Side-chain replacements in an antibody Fv against an addiction module antidote protein

The target is an addiction module antidote protein from Pseudomonadota, or possibly one domain of it. Its site is largely helical, with contributions from loops, and offers both nonpolar and charged side chains.

Target sequence: MAKVELIPFDPAEELDTPEGIAEFLAAAFETGDSAYIVHAIGVAAKAKGMTDIAEKTGLNRQSLYRAFSEKGNPQLDTVIKVLSAFGVDLSAKLHQPENHHDSHPA

Starting Fv: VH: QVQLQQSGPGLVKPSQTLSLTCAISGDSITKSGYYWNWIRQSPSRGLEWLGRIEYDGDFYNDYALSVKSRITINPDTSKNQFSLQLNSVTPEDTAVYYCARSDIKLFRGELIWGQGTLVTVSS VL: DIQMTQSPSSLSASVGDRVTITCRASQTVLSFLAWYQQKPGKAPKLLIYAASKLQSGVPSRFSGSGSGTDFTLTISSLQPEDFATYYCQQYFFSSTFGQGTKVEIK

Co-folded model of the target and the binder:
């Protein structure tokens, strides 16, 4: 199994393009934390412009702000619409439950 | 060149409302892409973010949980200013208060601070 | 809220020493981490943003490293003007700061 080399996320450059948004969101998805992921989608949406996202998705702008806040819990349909507006698809990745456990004693 | 100038009283009695204003020059409070923040610093709590507003066709706010029940941040677009109101203050609210502009895209960090205002809460 | 823990709370060092200060986030903030220097009576001054990017006008003896939860500020050769308190700040979520590290010159 080939080892994937991780490239540190550079926030200065990445949220302007679909490729950068996809890389940023992939890092957030690896947390497995729905609140974290929802917030990260919100960060990307704000970087793109909430007005533009509302227009592309047909969603109300205030609803987008609420849905993707730190306390938001949007419906999956809403998540998929917003991702599509970024030019990003939802996809599945095999979970790697065994590993050289990454927990390091502090 | 963007500058933030704070004003407001430096002494407030317990149980009253702390009220400060931040005037913006060289930029507009309705310029998209920025947060307009209030932050305070005290010996007991260190640096503490209190809240922010942003403009995107309308104003949206976000407040720290620790003060959410007592805080209001309001824009005044005609004066190109934003304000802090903190209700029901106690001596624990004694701090240096700063306004600050930050970039919504986050990748530029916090860039511009006001001069700071010491507010003392005492009888 | 995300908690930011700095170590040490204070340190004493001599001019020319290499100084390191660490900051740990209670959950990943990716690379959305800033370092500030504050001298008495002044607003904090930005040194490092995006974990490792040097702010314009900041001497190159300052450097930042880390991503995710563990971050380090390094001063490669301490100068007399570096006597100050240093703060980390996460800005991925609603901003939170570390408690500060006071650097004293021996």
């Amino acid at each position: 199994m080939a080892k994937v080399e991780l490239i540190p996320f550079d926030p200065a450059e990445e949220l302007d393009t679909p490729e950068g948004i996809a890389e940023f969101l992939a890092a957030a998805f690896e947390t497995g934390d729905s609140a974290y992921i929802v917030h990260a989608i919100g960060v990307a949406a704000k970087a793109k412009g909430m007005t533009d996202i509302a227009e592309k998705t047909g969603l109300n702008r205030q609803s987008l702000y609420r849905a993707f806040s730190e306390k938001g819990n949007p419906q999956l349909d809403t998540v998929i619409k917003v991702l599509s507006a970024f030019g990003v698809d939802l996809s599945a990745k095999l979970h790697q439950p065994e590993n050289h456990h990454d927990s390091h004693p502090a | 060149q963007v500058q933030l100038q704070q004003s407001g009283p430096g002494l407030v009695k317990p149980s009253q409302t702390l009220s400060l204003t931040c005037a913006i020059s060289g930029d507009s409070i309705t310029k998209s892409g920025y947060y307009w923040n209030w932050i305070r610093q005290s010996p007991s709590r260190g640096l503490e973010w209190l809240g922010r507003i942003e403009y995107d066709g309308d104003f949206y706010n976000d407040y720290a949980l620790s003060v959410k029940s007592r805080i209001t941040i309001n824009p005044d677009t005609s004066k190109n200013q934003f304000s802090l109101q903190l209700n029901s203050v106690t001596p624990e609210d004694t701090a240096v208060y700063y306004c600050a502009r930050s970039d919504i895209k986050l990748f530029r960090g916090e860039l511009i601070w006001g001069q700071g205002t010491l507010v003392t809460v005492s009888s | 809220d995300i908690q930011m823990t700095q170590s040490p709370s204070s340190l004493s060092a001599s001019v020319g020493d290499r100084v390191t200060i660490t900051c740990r986030a209670s959950q990943t903030v990716l690379s959305f981490l800033a370092w500030y220097q504050q001298k008495p009576g002044k607003a904090p001054k930005l040194l490092i943003y995006a974990a490792s990017k040097l702010q314009s006008g900041v001497p190159s003896r300052f450097s930042g490293s880390g991503s995710g939860t563990d971050f380090t500020l390094t001063i490669s050769s301490l100068q007399p003007e570096d006597f100050a308190t240093y703060y980390c700040q996460q800005y991925f979520f609603s901003s939170t700061f570390g408690q500060g590290t006071k650097v004293e010159i021996k």

Binder residues are marked HC (heavy chain) or LC (light chain), and numbering runs sequentially along each chain, without an antibody numbering scheme. Every structure and every effect on binding described here is computed rather than measured.

In the starting model, LC Phe32, Phe92 and Phe93 cover a surface that includes target Pro11, Phe24, Tyr36 and His39, while the HC makes polar contacts around target Lys46 and Tyr65. Each candidate carries one replacement and is compared with the reference, the best design so far.

The first candidate carries LC F93L, in CDR-L3. Judged against the reference, its predicted hold on the target is looser. Leucine still lies against target Tyr36 and His39, as phenylalanine does, but the pose shifts, and neighbouring LC Phe92 loses its packing and backbone hydrogen bond with target His39. The cost may therefore arise next door.

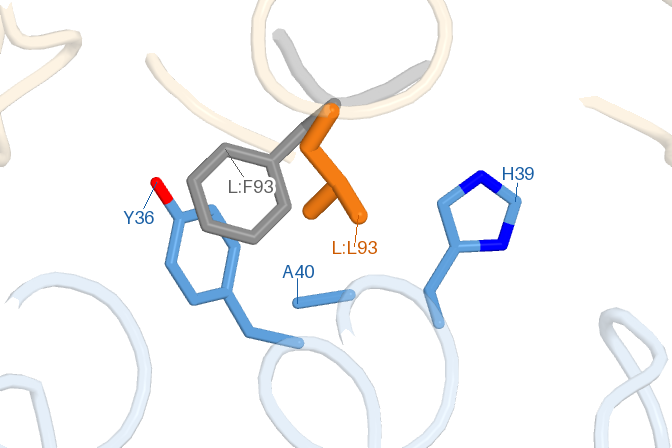
LC F93L near target Tyr36, His39 and Ala40, with the old binder laid onto the new pose, the old side chain gray, the new one orange and target residues blue. Only one of the repeated predictions is pictured each time, with dashes for its possible hydrogen bonds; the text counts only contacts that most of the models share.

Next comes LC F92Y, which the prediction reads as a loss for binding. The ring stays against target Phe24, Tyr36 and His39, and tyrosine adds hydrogen bonds to the backbone of target Tyr36 and Ala40. Packing on target Ala40 disappears, however, as does the hydrogen bond from HC Tyr35 to target Lys46. The new bonds perhaps fail to repay the cost of fitting a hydroxyl into a nonpolar space.

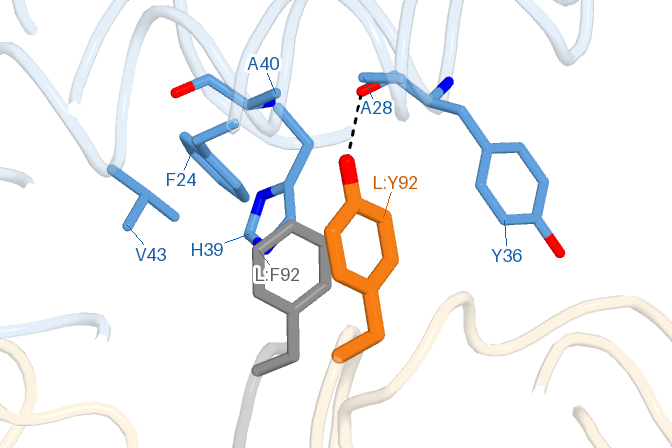
LC F92Y among target Phe24, Tyr36, His39 and Ala40.

LC F32W, in CDR-L1, is expected to weaken the complex. Phenylalanine touches target Phe9, Pro11 and Phe24. Tryptophan keeps target Phe24 and reaches Leu15 but gives up the loop residues Phe9 and Pro11, suggesting that the larger ring cannot sit in the same way.

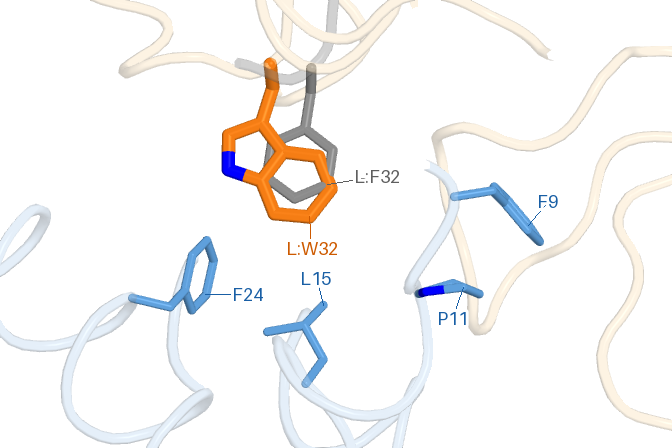
LC F32W beside target Phe9, Pro11, Leu15 and Phe24.

For HC Y60H, in CDR-H2, the forecast is little or no change in affinity. Histidine retains tyrosine's contact with target Tyr65 but loses Gln62, and hydrogen bonds from HC Tyr35 and Glu54 also lapse. The smaller ring apparently suffices, but the reference stays.

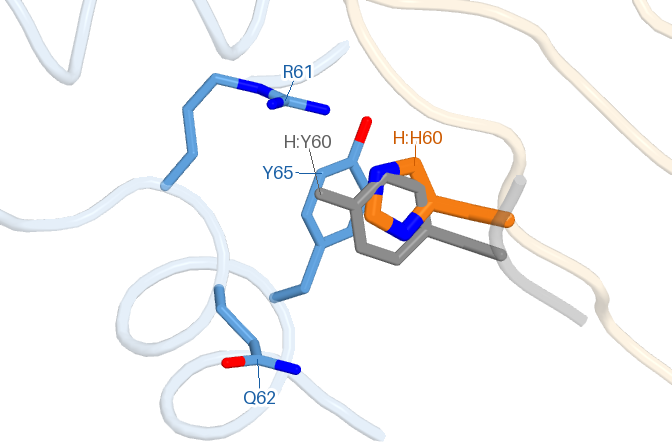
HC Y60H beside target Arg61, Gln62 and Tyr65.

After HC K105V, in CDR-H3, the modelled interface is plausibly as stable as before. Lysine's salt bridge to target Asp16 goes, and valine only grazes target Ala12, Lys46 and Ala47. The bridge may be worth little, as is common when water competes for the charges. Lysine is retained.

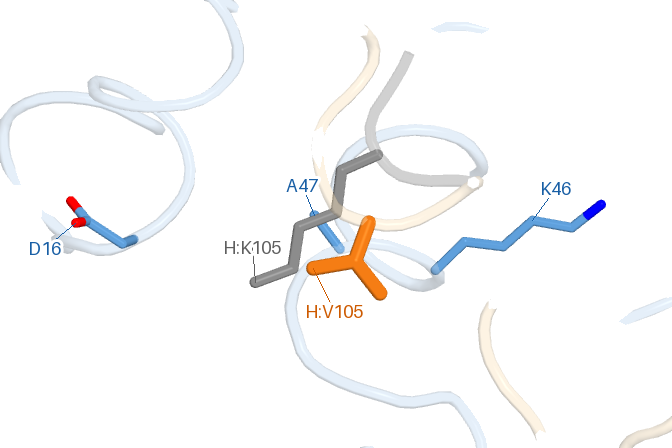
HC K105V near target Asp16, Lys46 and Ala47.

The next candidate, LC V29P in CDR-L1, has a firmer predicted hold than the reference. Valine only brushes target Tyr36, and proline makes no lasting contact. Its neighbours, however, gain packing: LC Gln27 on target Tyr36, LC Leu30 on target Ala28 and LC Phe32 on target Val43. Proline restricts the backbone and may set the loop in a shape that fits the site. This candidate becomes the reference.

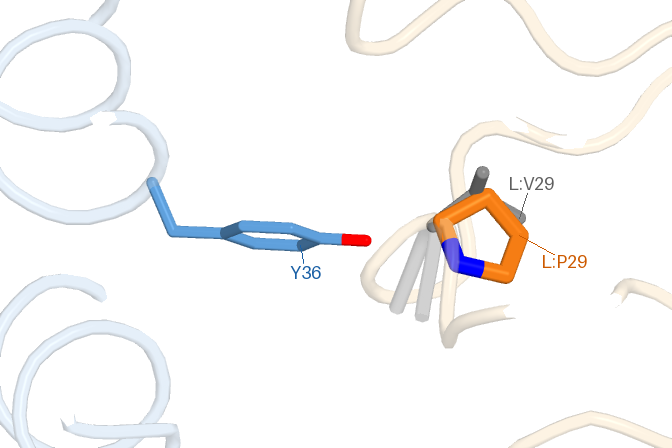
LC V29P near target Tyr36.

LC F93V comes out as a predicted loss for binding. In the current reference, phenylalanine rests on target Tyr36, His39 and Glu70, whereas the short, branched valine scarcely reaches the first two. HC Phe107 also loses target Val43 and Ala47, so the effect may again extend beyond the replaced residue.

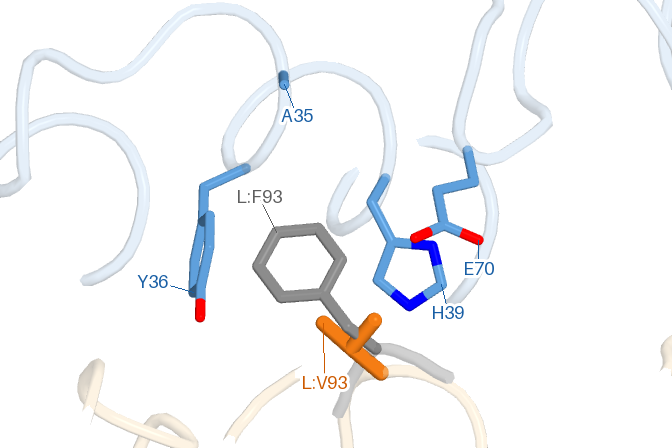
LC F93V beside target Ala35, Tyr36, His39 and Glu70.

LC L30M, in CDR-L1, is expected to strengthen the complex. Leucine contacts target Ala27, Ala28 and Tyr36; methionine trades Ala28 for Phe24. Its flexible, unbranched chain probably reaches better among these aromatic rings. Elsewhere, LC Phe92 gains target Val43, and HC Lys68 forms a salt bridge with target Glu70. The replacement is carried forward.

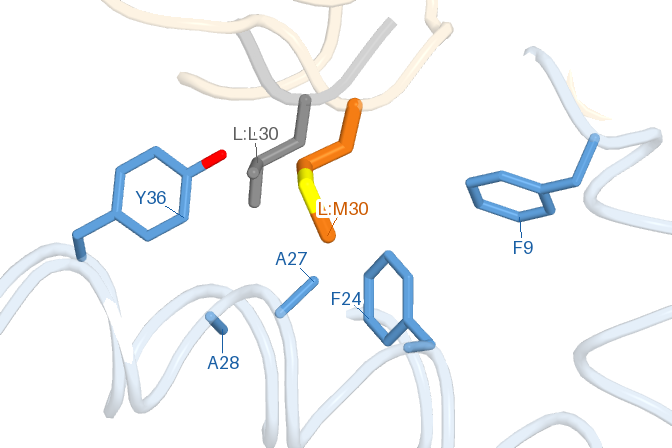
LC L30M among target Phe24, Ala27, Ala28 and Tyr36.

HC L106K, in CDR-H3, registers in the prediction as a possible affinity gain. Both side chains merely skim target Ala12, so direct contact does not explain the result. HC Lys105 now meets target Ala47, LC Met30 reaches target Ala28, and LC Ser31 hydrogen-bonds to the backbone of target Phe9, although the HC Lys68 salt bridge is lost. Lysine joins the reference.

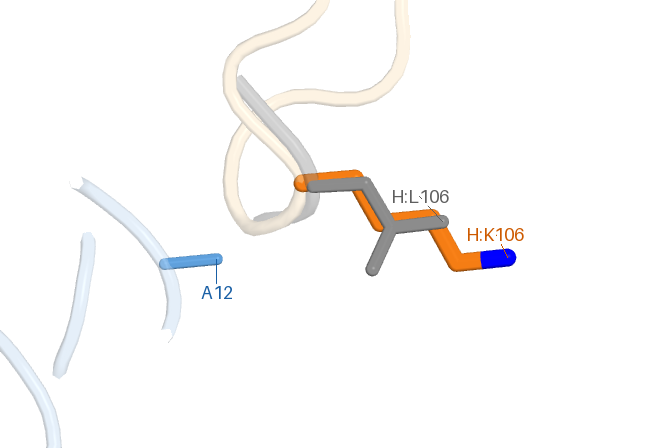
HC L106K near target Ala12.

With HC Y35R, in CDR-H1, the modelled interface is plausibly less stable. Tyrosine hydrogen-bonds to target Lys46, whereas arginine puts a positive charge beside that positive residue. Repulsion is the likely cause, and the surrounding network suffers too: HC Glu54 loses target Tyr65, and HC Asp56 loses its hydrogen bond to target Thr51.

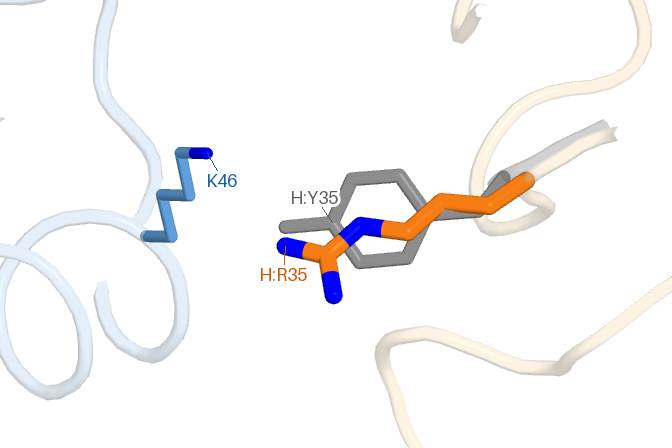
HC Y35R beside target Lys46.

Set against the reference, the candidate with LC S52N, in CDR-L2, is predicted to hold neither more firmly nor more loosely. Serine has no persistent contact, while asparagine leans on target Pro8. This apparently peripheral contact adds little, and serine stays.

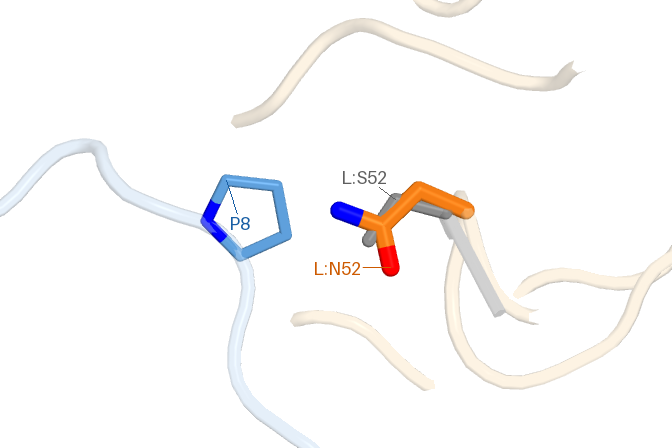
LC S52N beside target Pro8.

LC Q27W, in CDR-L1, amounts to a non-event for predicted binding. Glutamine hydrogen-bonds to target Asp33 and lies against Tyr36; tryptophan instead spreads over target Thr31, Asp33 and His104. The new packing seems only to balance what is surrendered, and it is not adopted.

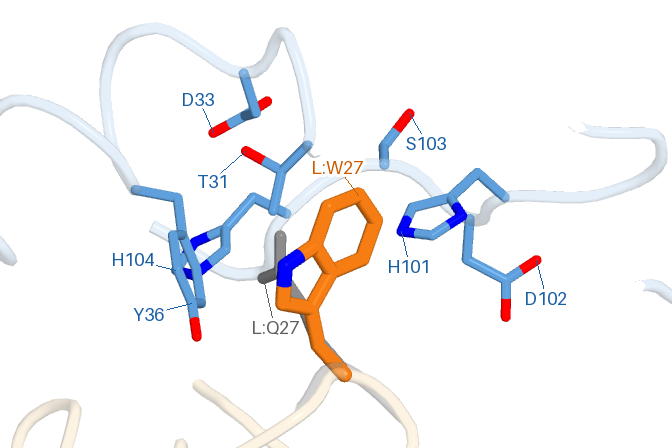
LC Q27W near target Thr31, Asp33, Tyr36 and His104.

HC K106V is expected to weaken the complex. Lysine's faint touch on target Ala12 disappears, HC Phe107 loses target Val43, and LC Ser31 loses its hydrogen bond to target Phe9. Since lysine outperforms both leucine and valine with hardly any contact, this position may prefer a polar residue that faces water and helps position its neighbours.

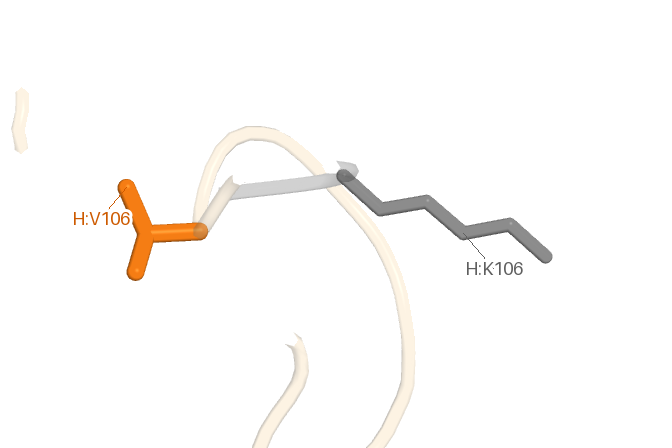
HC K106V, with the old binder laid onto the new pose and no target residue close enough to draw.

For LC F93G, the forecast is that affinity may not change. Phenylalanine covers target Ala35, Tyr36 and His39, while glycine hardly meets His39, and HC Asp58 loses a hydrogen bond to target Gln62. The contacts do not explain why glycine is tolerated when leucine and valine, tried in earlier references, are not. Lost ring packing alone cannot account for all three results. Phenylalanine remains.

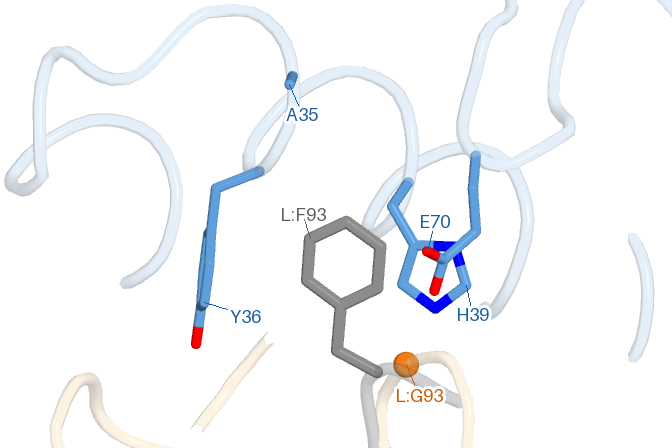
LC F93G beside target Ala35, Tyr36, His39 and Glu70.

After LC F32L, the modelled interface is plausibly far less stable. Phenylalanine spans target Pro11, Phe24 and Val43, but leucine only grazes Val43, and the hydrogen bond from LC Ser31 to target Phe9 goes as well. Together with the tryptophan result, this suggests that the position needs the size and flat shape of a phenyl ring.

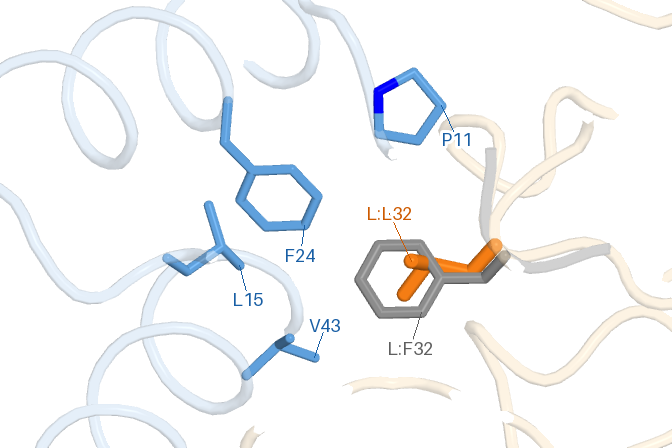
LC F32L among target Pro11, Leu15, Phe24 and Val43.

The best design combines LC V29P, LC L30M and HC L106K. Its predicted binding is far better than that of the starting Fv, and its interface is modelled with confidence.

Final Fv: VH: QVQLQQSGPGLVKPSQTLSLTCAISGDSITKSGYYWNWIRQSPSRGLEWLGRIEYDGDFYNDYALSVKSRITINPDTSKNQFSLQLNSVTPEDTAVYYCARSDIKKFRGELIWGQGTLVTVSS VL: DIQMTQSPSSLSASVGDRVTITCRASQTPMSFLAWYQQKPGKAPKLLIYAASKLQSGVPSRFSGSGSGTDFTLTISSLQPEDFATYYCQQYFFSSTFGQGTKVEIK

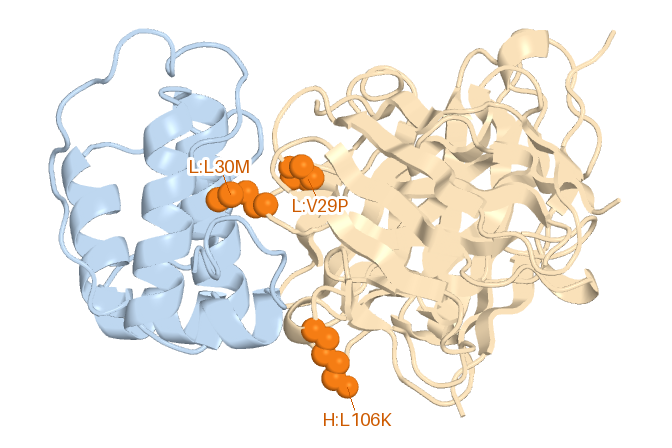
The final complex, with the target pale blue, the binder pale orange and side chains that differ from the start as orange spheres.

The predictions favor a binder that covers the surface around target Phe24, Tyr36 and Val43 with closely fitted nonpolar side chains: phenylalanine at LC 32 and LC 92, and methionine at LC 30. HC Phe107, never itself replaced, extends this cover from target Pro11 to Ala47. Proline at LC 29 and lysine at HC 106 appear to help indirectly. On the polar side, HC Tyr35 and the acidic HC Glu54, Asp56 and Asp58 complement target Lys46, Arg61 and Tyr65, although the acids are likewise untested.

The predictions disfavor a positive charge at HC 35 beside target Lys46, a hydroxyl on LC Phe92, a larger ring or a leucine at LC 32, and branched aliphatic residues at LC 93 or HC 106. Extra bulk at LC 27 or LC 52 brings no expected benefit.